Mutating a minibinder against an actinomycete cupin

The target was a cupin from Actinomycetes.

Target sequence: MDANSLTTLARTLLEQAHEVSSGRAAHNLHGGRGRRLQQTVIALVRGEKLKEHENPGEATLQVIEGRVELAAGEDFVTLSAGEHAVIPQQRHSLHAQEDSVVLLSLVNNH

Starting binder sequence: QRRPWEELSGDERDAAIKAAYQRVGGRSLEEVEAEFRELLRWIRDSGDRFQAALPFHMLFGSSEFFDLAN

Backbone model:
Amino acid sequence: MDANSLTTLARTLLEQAHEVSSGRAAHNLHGGRGRRLQQTVIALVRGEKLKEHENPGEATLQVIEGRVELAAGEDFVTLSAGEHAVIPQQRHSLHAQEDSVVLLSLVNNH
Amino acid sequence: QRRPWEELSGDERDAAIKAAYQRVGGRSLEEVEAEFRELLRWIRDSGDRFQAALPFHMLFGSSEFFDLAN
């Protein structure tokens, strides 16, 4: 059983995100084929977005660093480090209002 | 299926995601390897690979997806 430093990972991923043209980098913390629970850490440079999409199952978002806006339909919420939201099962988008790192947790029921 | 991901409407994207999970989910890798490779190729050929790959990451092993996306 190994532990992971989300703080160290966040710093590393933000460095990687700054080095690529997309301004985004990700790391699978847990998951893949044959697993229901999926956890992905995503770094976004300030101003970068994840455009509208829908997740195939229940999902939550935790902010490890920075500040993001989570939007779905006409609703939105701004989340800062230490904050959490349930992602609605509908099209949603994410916008980094500063350099940010988030943890996406998702259940694959397929 | 050759249309780039970024040219799809939101409804077309949702349908493509649903179809991929229906074809691949719960089935062995041997049964779906060709479909899996086709999906990876489509993502690789997209203008924004990170955005295209994100909805499908549960269908991949972690490194396959993020080697494409990063």
């Amino acid at each position: 059983m190994d532990a992971n430093s989300l703080t160290t990972l966040a710093r590393t991923l933000l460095e990687q995100a700054h080095e690529v043209s997309s301004g985004r980098a990700a790391h699978n913390l847990h998951g893949g084929r044959g697993r229901r629970l999926q956890q992905t850490v995503i770094a976004l440079v300030r101003g970068e977005k994840l455009k509208e999409h829908e997740n195939p199952g229940e999902a939550t978002l935790q902010v490890i660093e920075g500040r993001v806006e989570l939007a779905a339909g006409e609703d939105f919420v701004t989340l800062s480090a230490g904050e959490h939201a349930v992602i609605p099962q509908q099209r949603h988008s994410l916008h980094a209002q500063e350099d940010s790192v988030v943890l996406l947790s998702l259940v694959n029921n397929h | 299926q050759r249309r780039p991901w970024e040219e799809l409407s939101g409804d077309e994207r949702d349908a493509a995601i649903k179809a991929a999970y229906q074809r691949v989910g719960g089935r062995s890798l041997e049964e779906v390897e060709a479909e899996f490779r086709e999906l990876l190729r489509w993502i690789r050929d997209s203008g924004d690979r990170f955005q295209a790959a994100l909805p499908f990451h549960m269908l991949f092993g972690s490194s396959e997806f993020f080697d494409l996306a990063n």

All structures and binding effects described here were predicted by a model, and experiments might show something different.

The first mutant, H57N, came out ahead of the starting design in the prediction. In binder helix 3, H57 had only grazed target T40, whereas the smaller asparagine hydrogen-bonded to T40 and rested against target N28. Binder S63 also gained a hydrogen bond to the N28 backbone, and binder N70 bonded to target S22 and the R24 backbone. The amide probably fitted this polar spot better and let the binder's C-terminal end settle. This mutant became the template, the best design so far and the basis for further mutation.

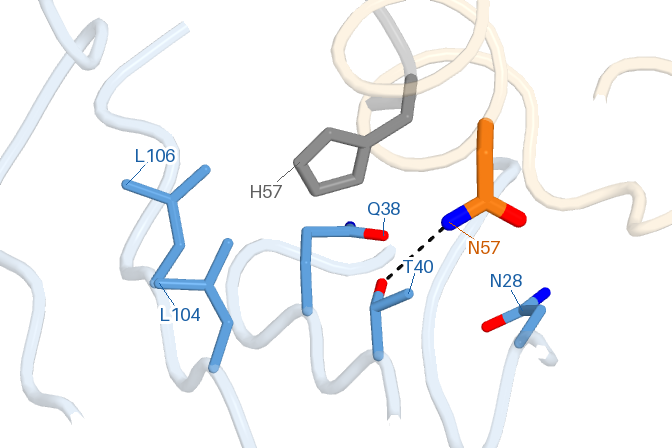
H57N near target N28, Q38 and T40, with the old side chain gray, the new one orange and target residues blue. Only one of the repeated predictions is pictured each time, with dashes for its possible hydrogen bonds; the discussion ignores those that don't recur across predictions.

S46E/F66A/N70D was predicted to be very damaging, and no reliable pose emerged. In the template, S46 in helix 3 lay against target S22, F66 in helix 4 covered target A26 and T40, and the terminal N70 met target V20, S22 and R24. Losing the aromatic ring or adding two negative charges could have been responsible, but the effects could not be separated.

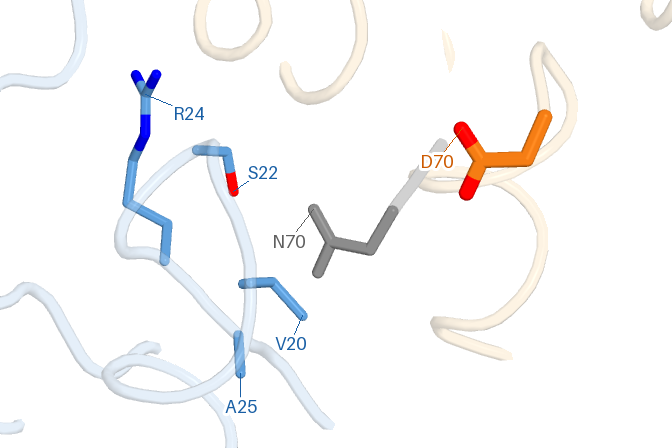
N70D laid onto the template's pose, near target V20, S22 and R24.

With S63Y, the modelled interaction got weaker. The serine in helix 4 had hydrogen-bonded to the backbone of target N28, a residue that tyrosine only brushed. Binder N70 also lost its hold on target V20, S22 and R24. New contacts from binder G10 to target R91 and binder Y21 to target P56 evidently did not compensate.

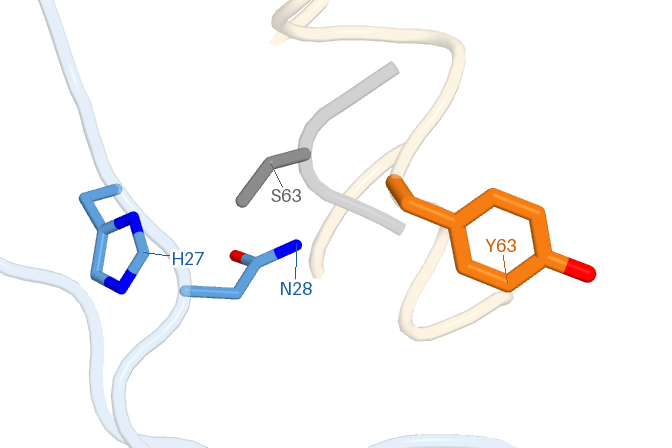
S63Y beside target H27 and N28.

S63G also came out behind in the prediction. Glycine gave up the same bond to target N28, and the same contacts of binder N70 disappeared. Since both a large and a minimal residue fell short, the missing serine hydroxyl was a likelier explanation than size.

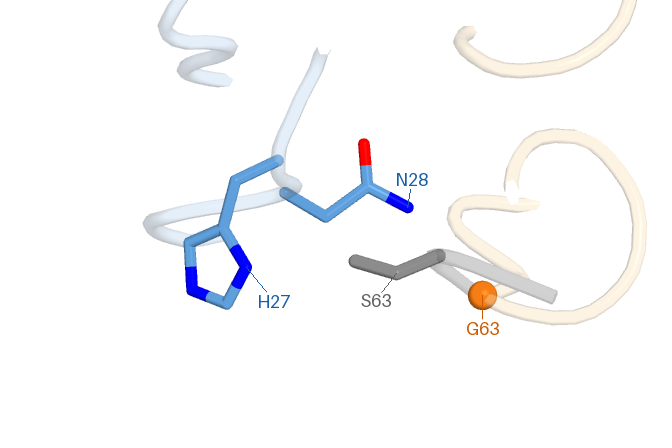
S63G beside target H27 and N28.

D14E/D48P was strongly disfavored by the calculation, which could not place the binder with confidence. D14 in helix 1 had formed a salt bridge with target R91, and D48 in helix 3 another with target K51. Glutamate kept its charge, while proline removed one and might have distorted the helix, though neither mutation was tested alone.

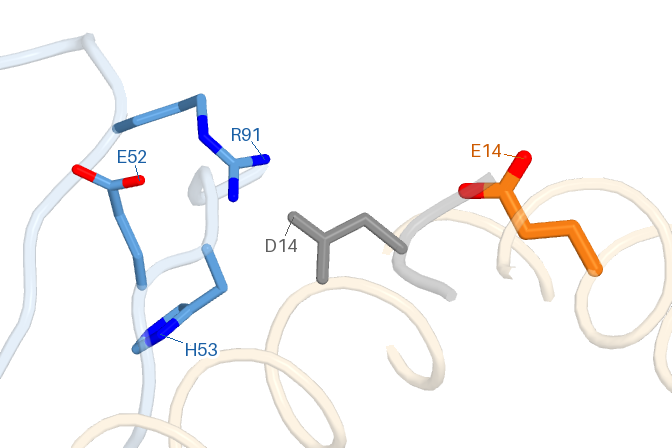
D14E laid onto the template's pose, near target E52, H53 and R91.

L59R was predicted to be helpful and joined the template. The leucine in helix 3 had made glancing contact with target G32, R33 and N108, and arginine merely skimmed N108. The contacts did not explain the gain, although a charged side chain may have suited this lightly engaged position better than a hydrophobic one.

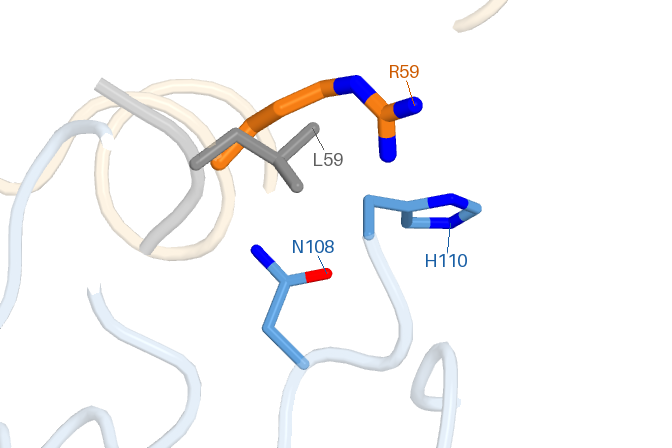
L59R near target N108 and H110.

The modelled interaction got stronger with Q22E/S46P/G47A, and all three mutations were carried forward. In helix 3, P46 still lay against target S21 and S22 but lacked the serine's hydrogen bonds, while A47, like glycine, hardly reached target S22 and R24. Position 22 in binder helix 1 had no lasting target contact before or after, and binder Q51 lost its packing against target L50. Proline and alanine may have stiffened the start of helix 3, but no single mutation could be credited.

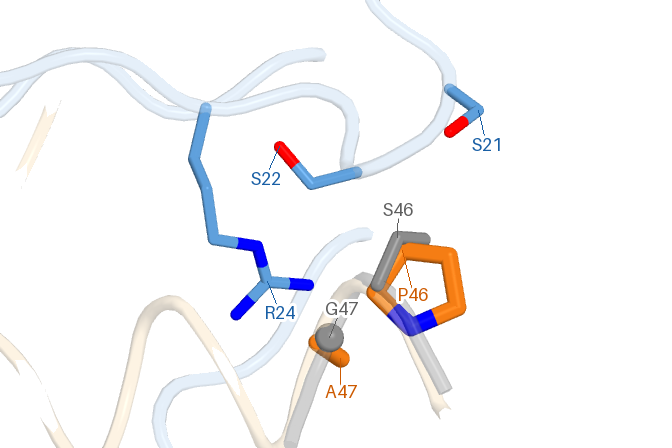
S46P/G47A beside target S21, S22 and R24.

M58Q was predicted to be tolerated, with no clear gain, so the template kept methionine. Both residues, in helix 3, leaned on target L106 and hydrogen-bonded through their backbone to target N108. Glutamine's similar length apparently preserved the fit despite its polar tip.

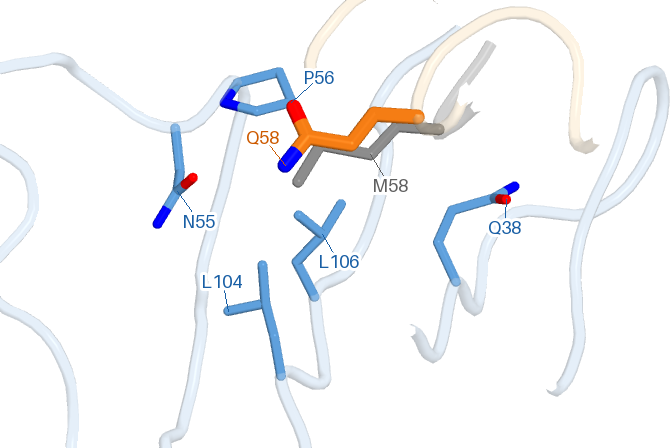
M58Q near target Q38, L104 and L106.

F50D fell far behind in the prediction and yielded no dependable pose. From helix 3, the phenylalanine had nestled among target R24, A25, A26, I42 and L50. Aspartate was too small to cover this largely nonpolar patch, and its charge would be costly to bury. This single mutation pointed to F50 as an anchor.

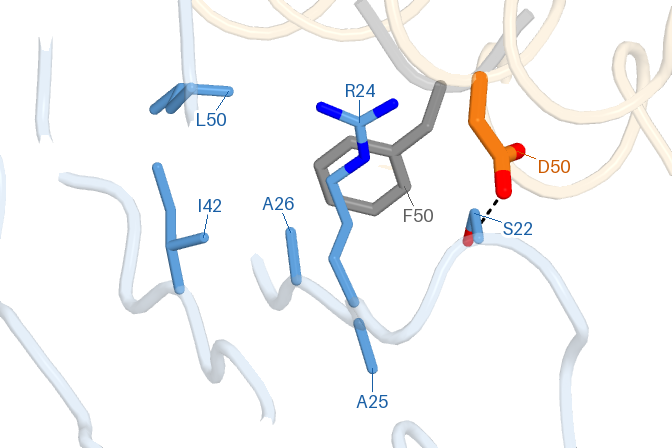
F50D among target R24, A25, A26, I42 and L50.

The calculation strongly disfavored Q51Y. The glutamine in helix 3 had hydrogen-bonded to target H53 and the backbone of target K51. Tyrosine lay along target K51, E52 and H53 and bonded to the E52 backbone instead, while binder D48 lost its salt bridge to K51. The ring seemed to disrupt a polar network that its own contacts could not replace.

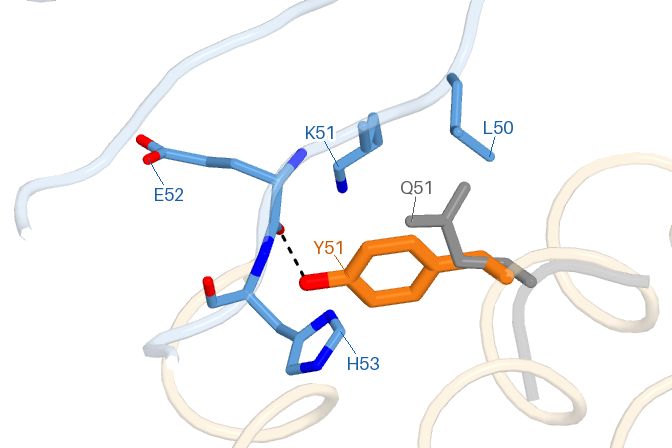
Q51Y beside target K51, E52 and H53.

A47V made the modelled interaction much weaker. Alanine, early in helix 3, had scarcely touched target S22 and R24. Valine pressed against R24, and the binder adopted a different pose, suggesting that the original arrangement had no room for a branched side chain.

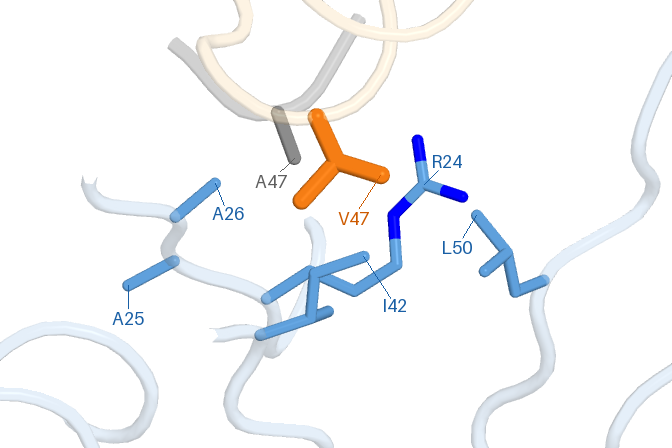
A47V near target R24, A25 and A26, with the old binder laid onto the new pose.

D11N/R27N/F50R was predicted to be very harmful, leaving the binder's position uncertain. Binder D11 in helix 1 had paired with target R91, and the backbone of binder loop residue R27 had bonded to target R33. Given the F50D result, putting a charge in place of the anchoring ring was the likeliest cause, though the other mutations may have contributed.

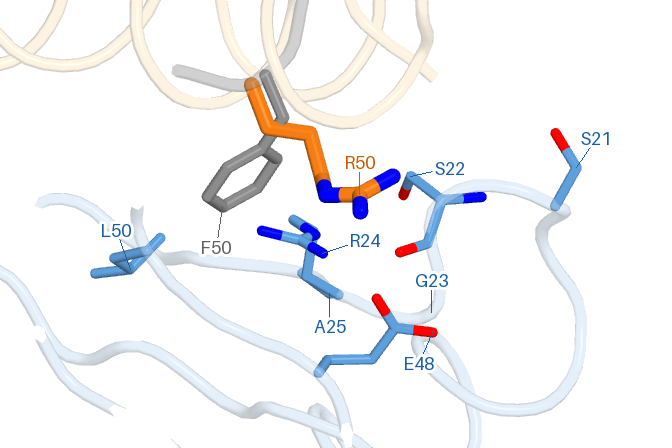
F50R laid onto the template's pose, near target R24, A25 and L50.

G25W/P46Y came out far behind in the prediction, without a trustworthy pose. Binder G25 had made no stable target contact, and P46 had sat against target S21 and S22. Tryptophan might have strained the loop holding G25, or tyrosine might have crowded the two target serines.

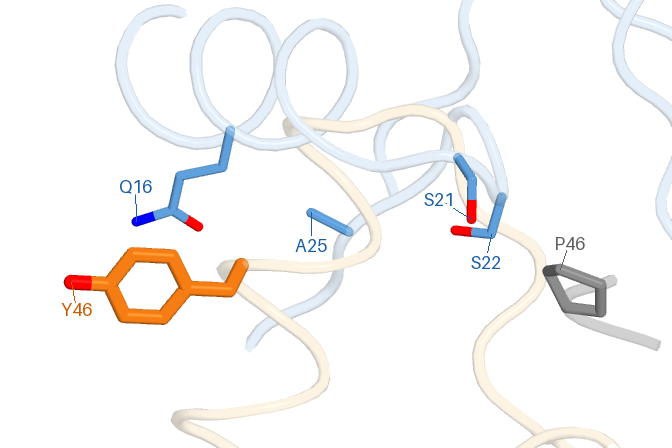
P46Y laid onto the template's pose, near target S21 and S22.

D11Q/R27G was predicted to be advantageous and became the template. In helix 1, Q11 packed against target R91 in place of the salt bridge, while G27 kept the loop's backbone hydrogen bond to target R33. Binder Q51 regained its contact with target L50. Removing a positive charge near R33 may have helped, but the two mutations were not tested separately.

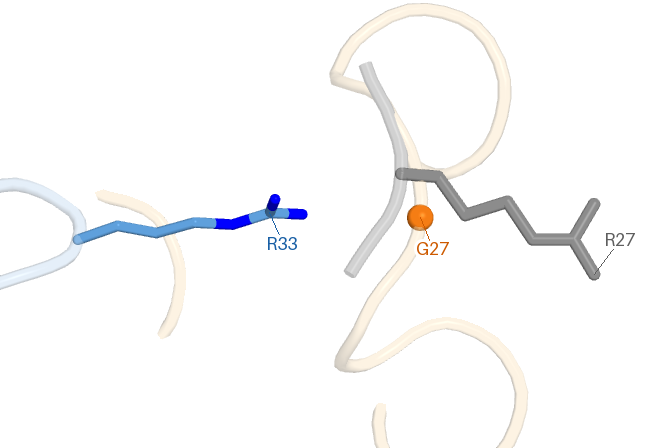
R27G beside target R33.

I17V was harmless in the prediction but offered no advantage, and it was not kept. Neither residue at this helix 1 position engaged the target steadily. Binder M58 lost contact with target L104 and binder R59 approached the like-charged target R33, with no evident net effect.

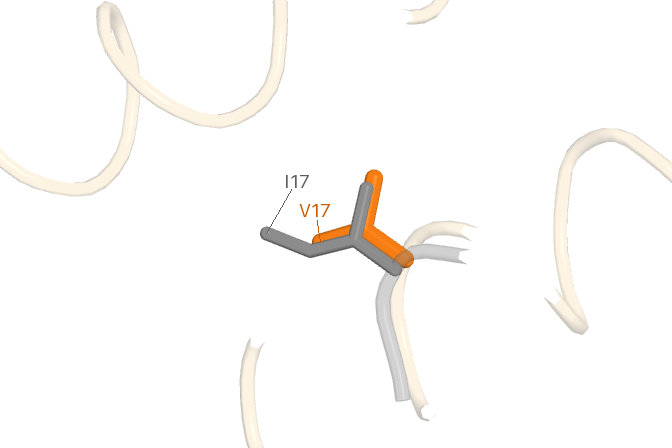
I17V, with no target residue close enough to be drawn.

Q51H was disfavored by the calculation. Histidine rested against target H53 but lost glutamine's hydrogen bonds to H53 and the target K51 backbone, along with its packing on target L50 and K51. Together with Q51Y, this suggested that the site needed the reach and bonding geometry of a flexible amide.

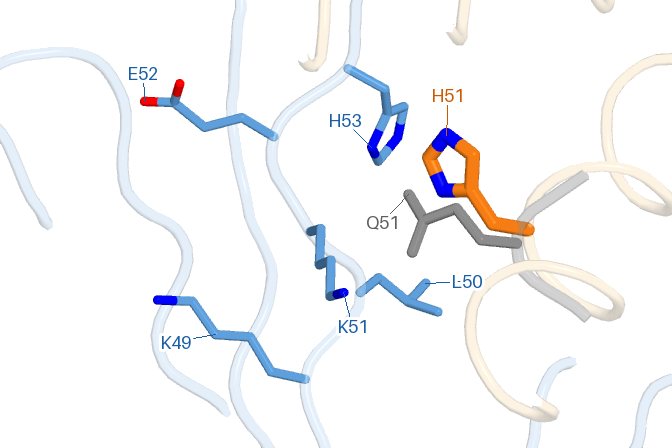
Q51H beside target L50, K51 and H53.

R13H/F50R/N57M was predicted to be severely damaging, and no convincing pose was found. R13H in helix 1 removed a positive charge near target K51, which might have eased repulsion. However, F50R took away the aromatic anchor, and N57M removed the amide that bonded to target T40. Either loss could have outweighed any benefit.

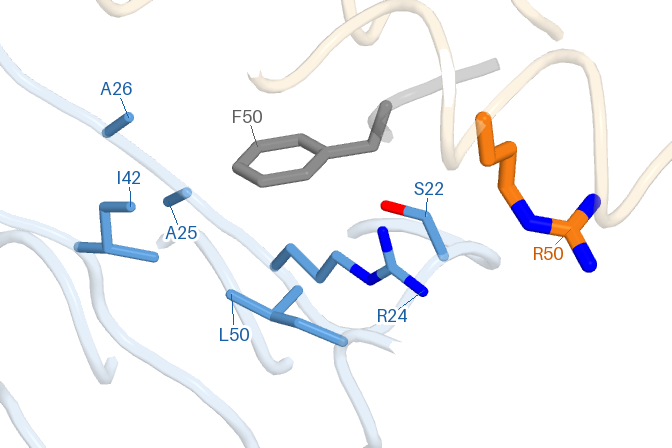
F50R among target R24, A25, A26, I42 and L50.

The best design overall carried D11Q/Q22E/R27G/S46P/G47A/H57N/L59R. It came out far ahead of the starting design in the prediction, with a confidently modelled interface.

Final binder sequence: QRRPWEELSGQERDAAIKAAYERVGGGSLEEVEAEFRELLRWIRDPADRFQAALPFNMRFGSSEFFDLAN

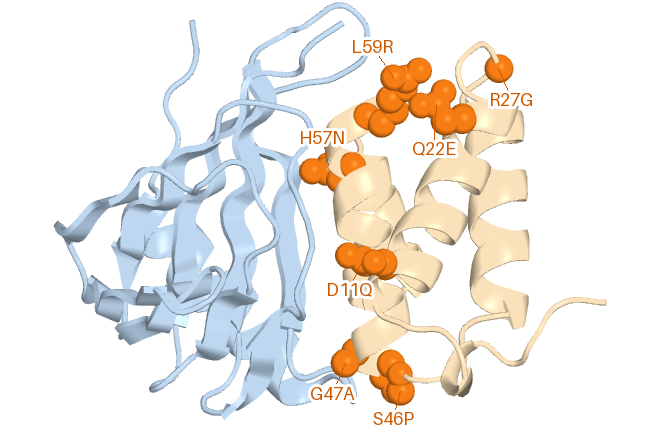
The final complex, with the target pale blue, the binder pale orange and side chains that differ from the start as orange spheres.

Against this cupin, the predictions favored an interface carried by binder helix 3. Its nonpolar center was an aromatic F50 on the target patch around A25, A26, I42 and L50, supported by binder L54, which was never varied, and M58, where glutamine also served. Around it, the preferred binder residues were well-placed hydrogen bonders: Q51 for target K51 and H53, N57 for target T40, and S63 for the target N28 backbone. The best design also retained acidic D14 and D48 opposite target R91 and K51, F66 on target A26 and T40, and N70 at target S22 and R24, although these were tested only in combinations. Compact residues suited binder positions 46 and 47. The predictions argued against a charge at binder position 50, a ring at 51, branching at 47 and loss of the serine at 63.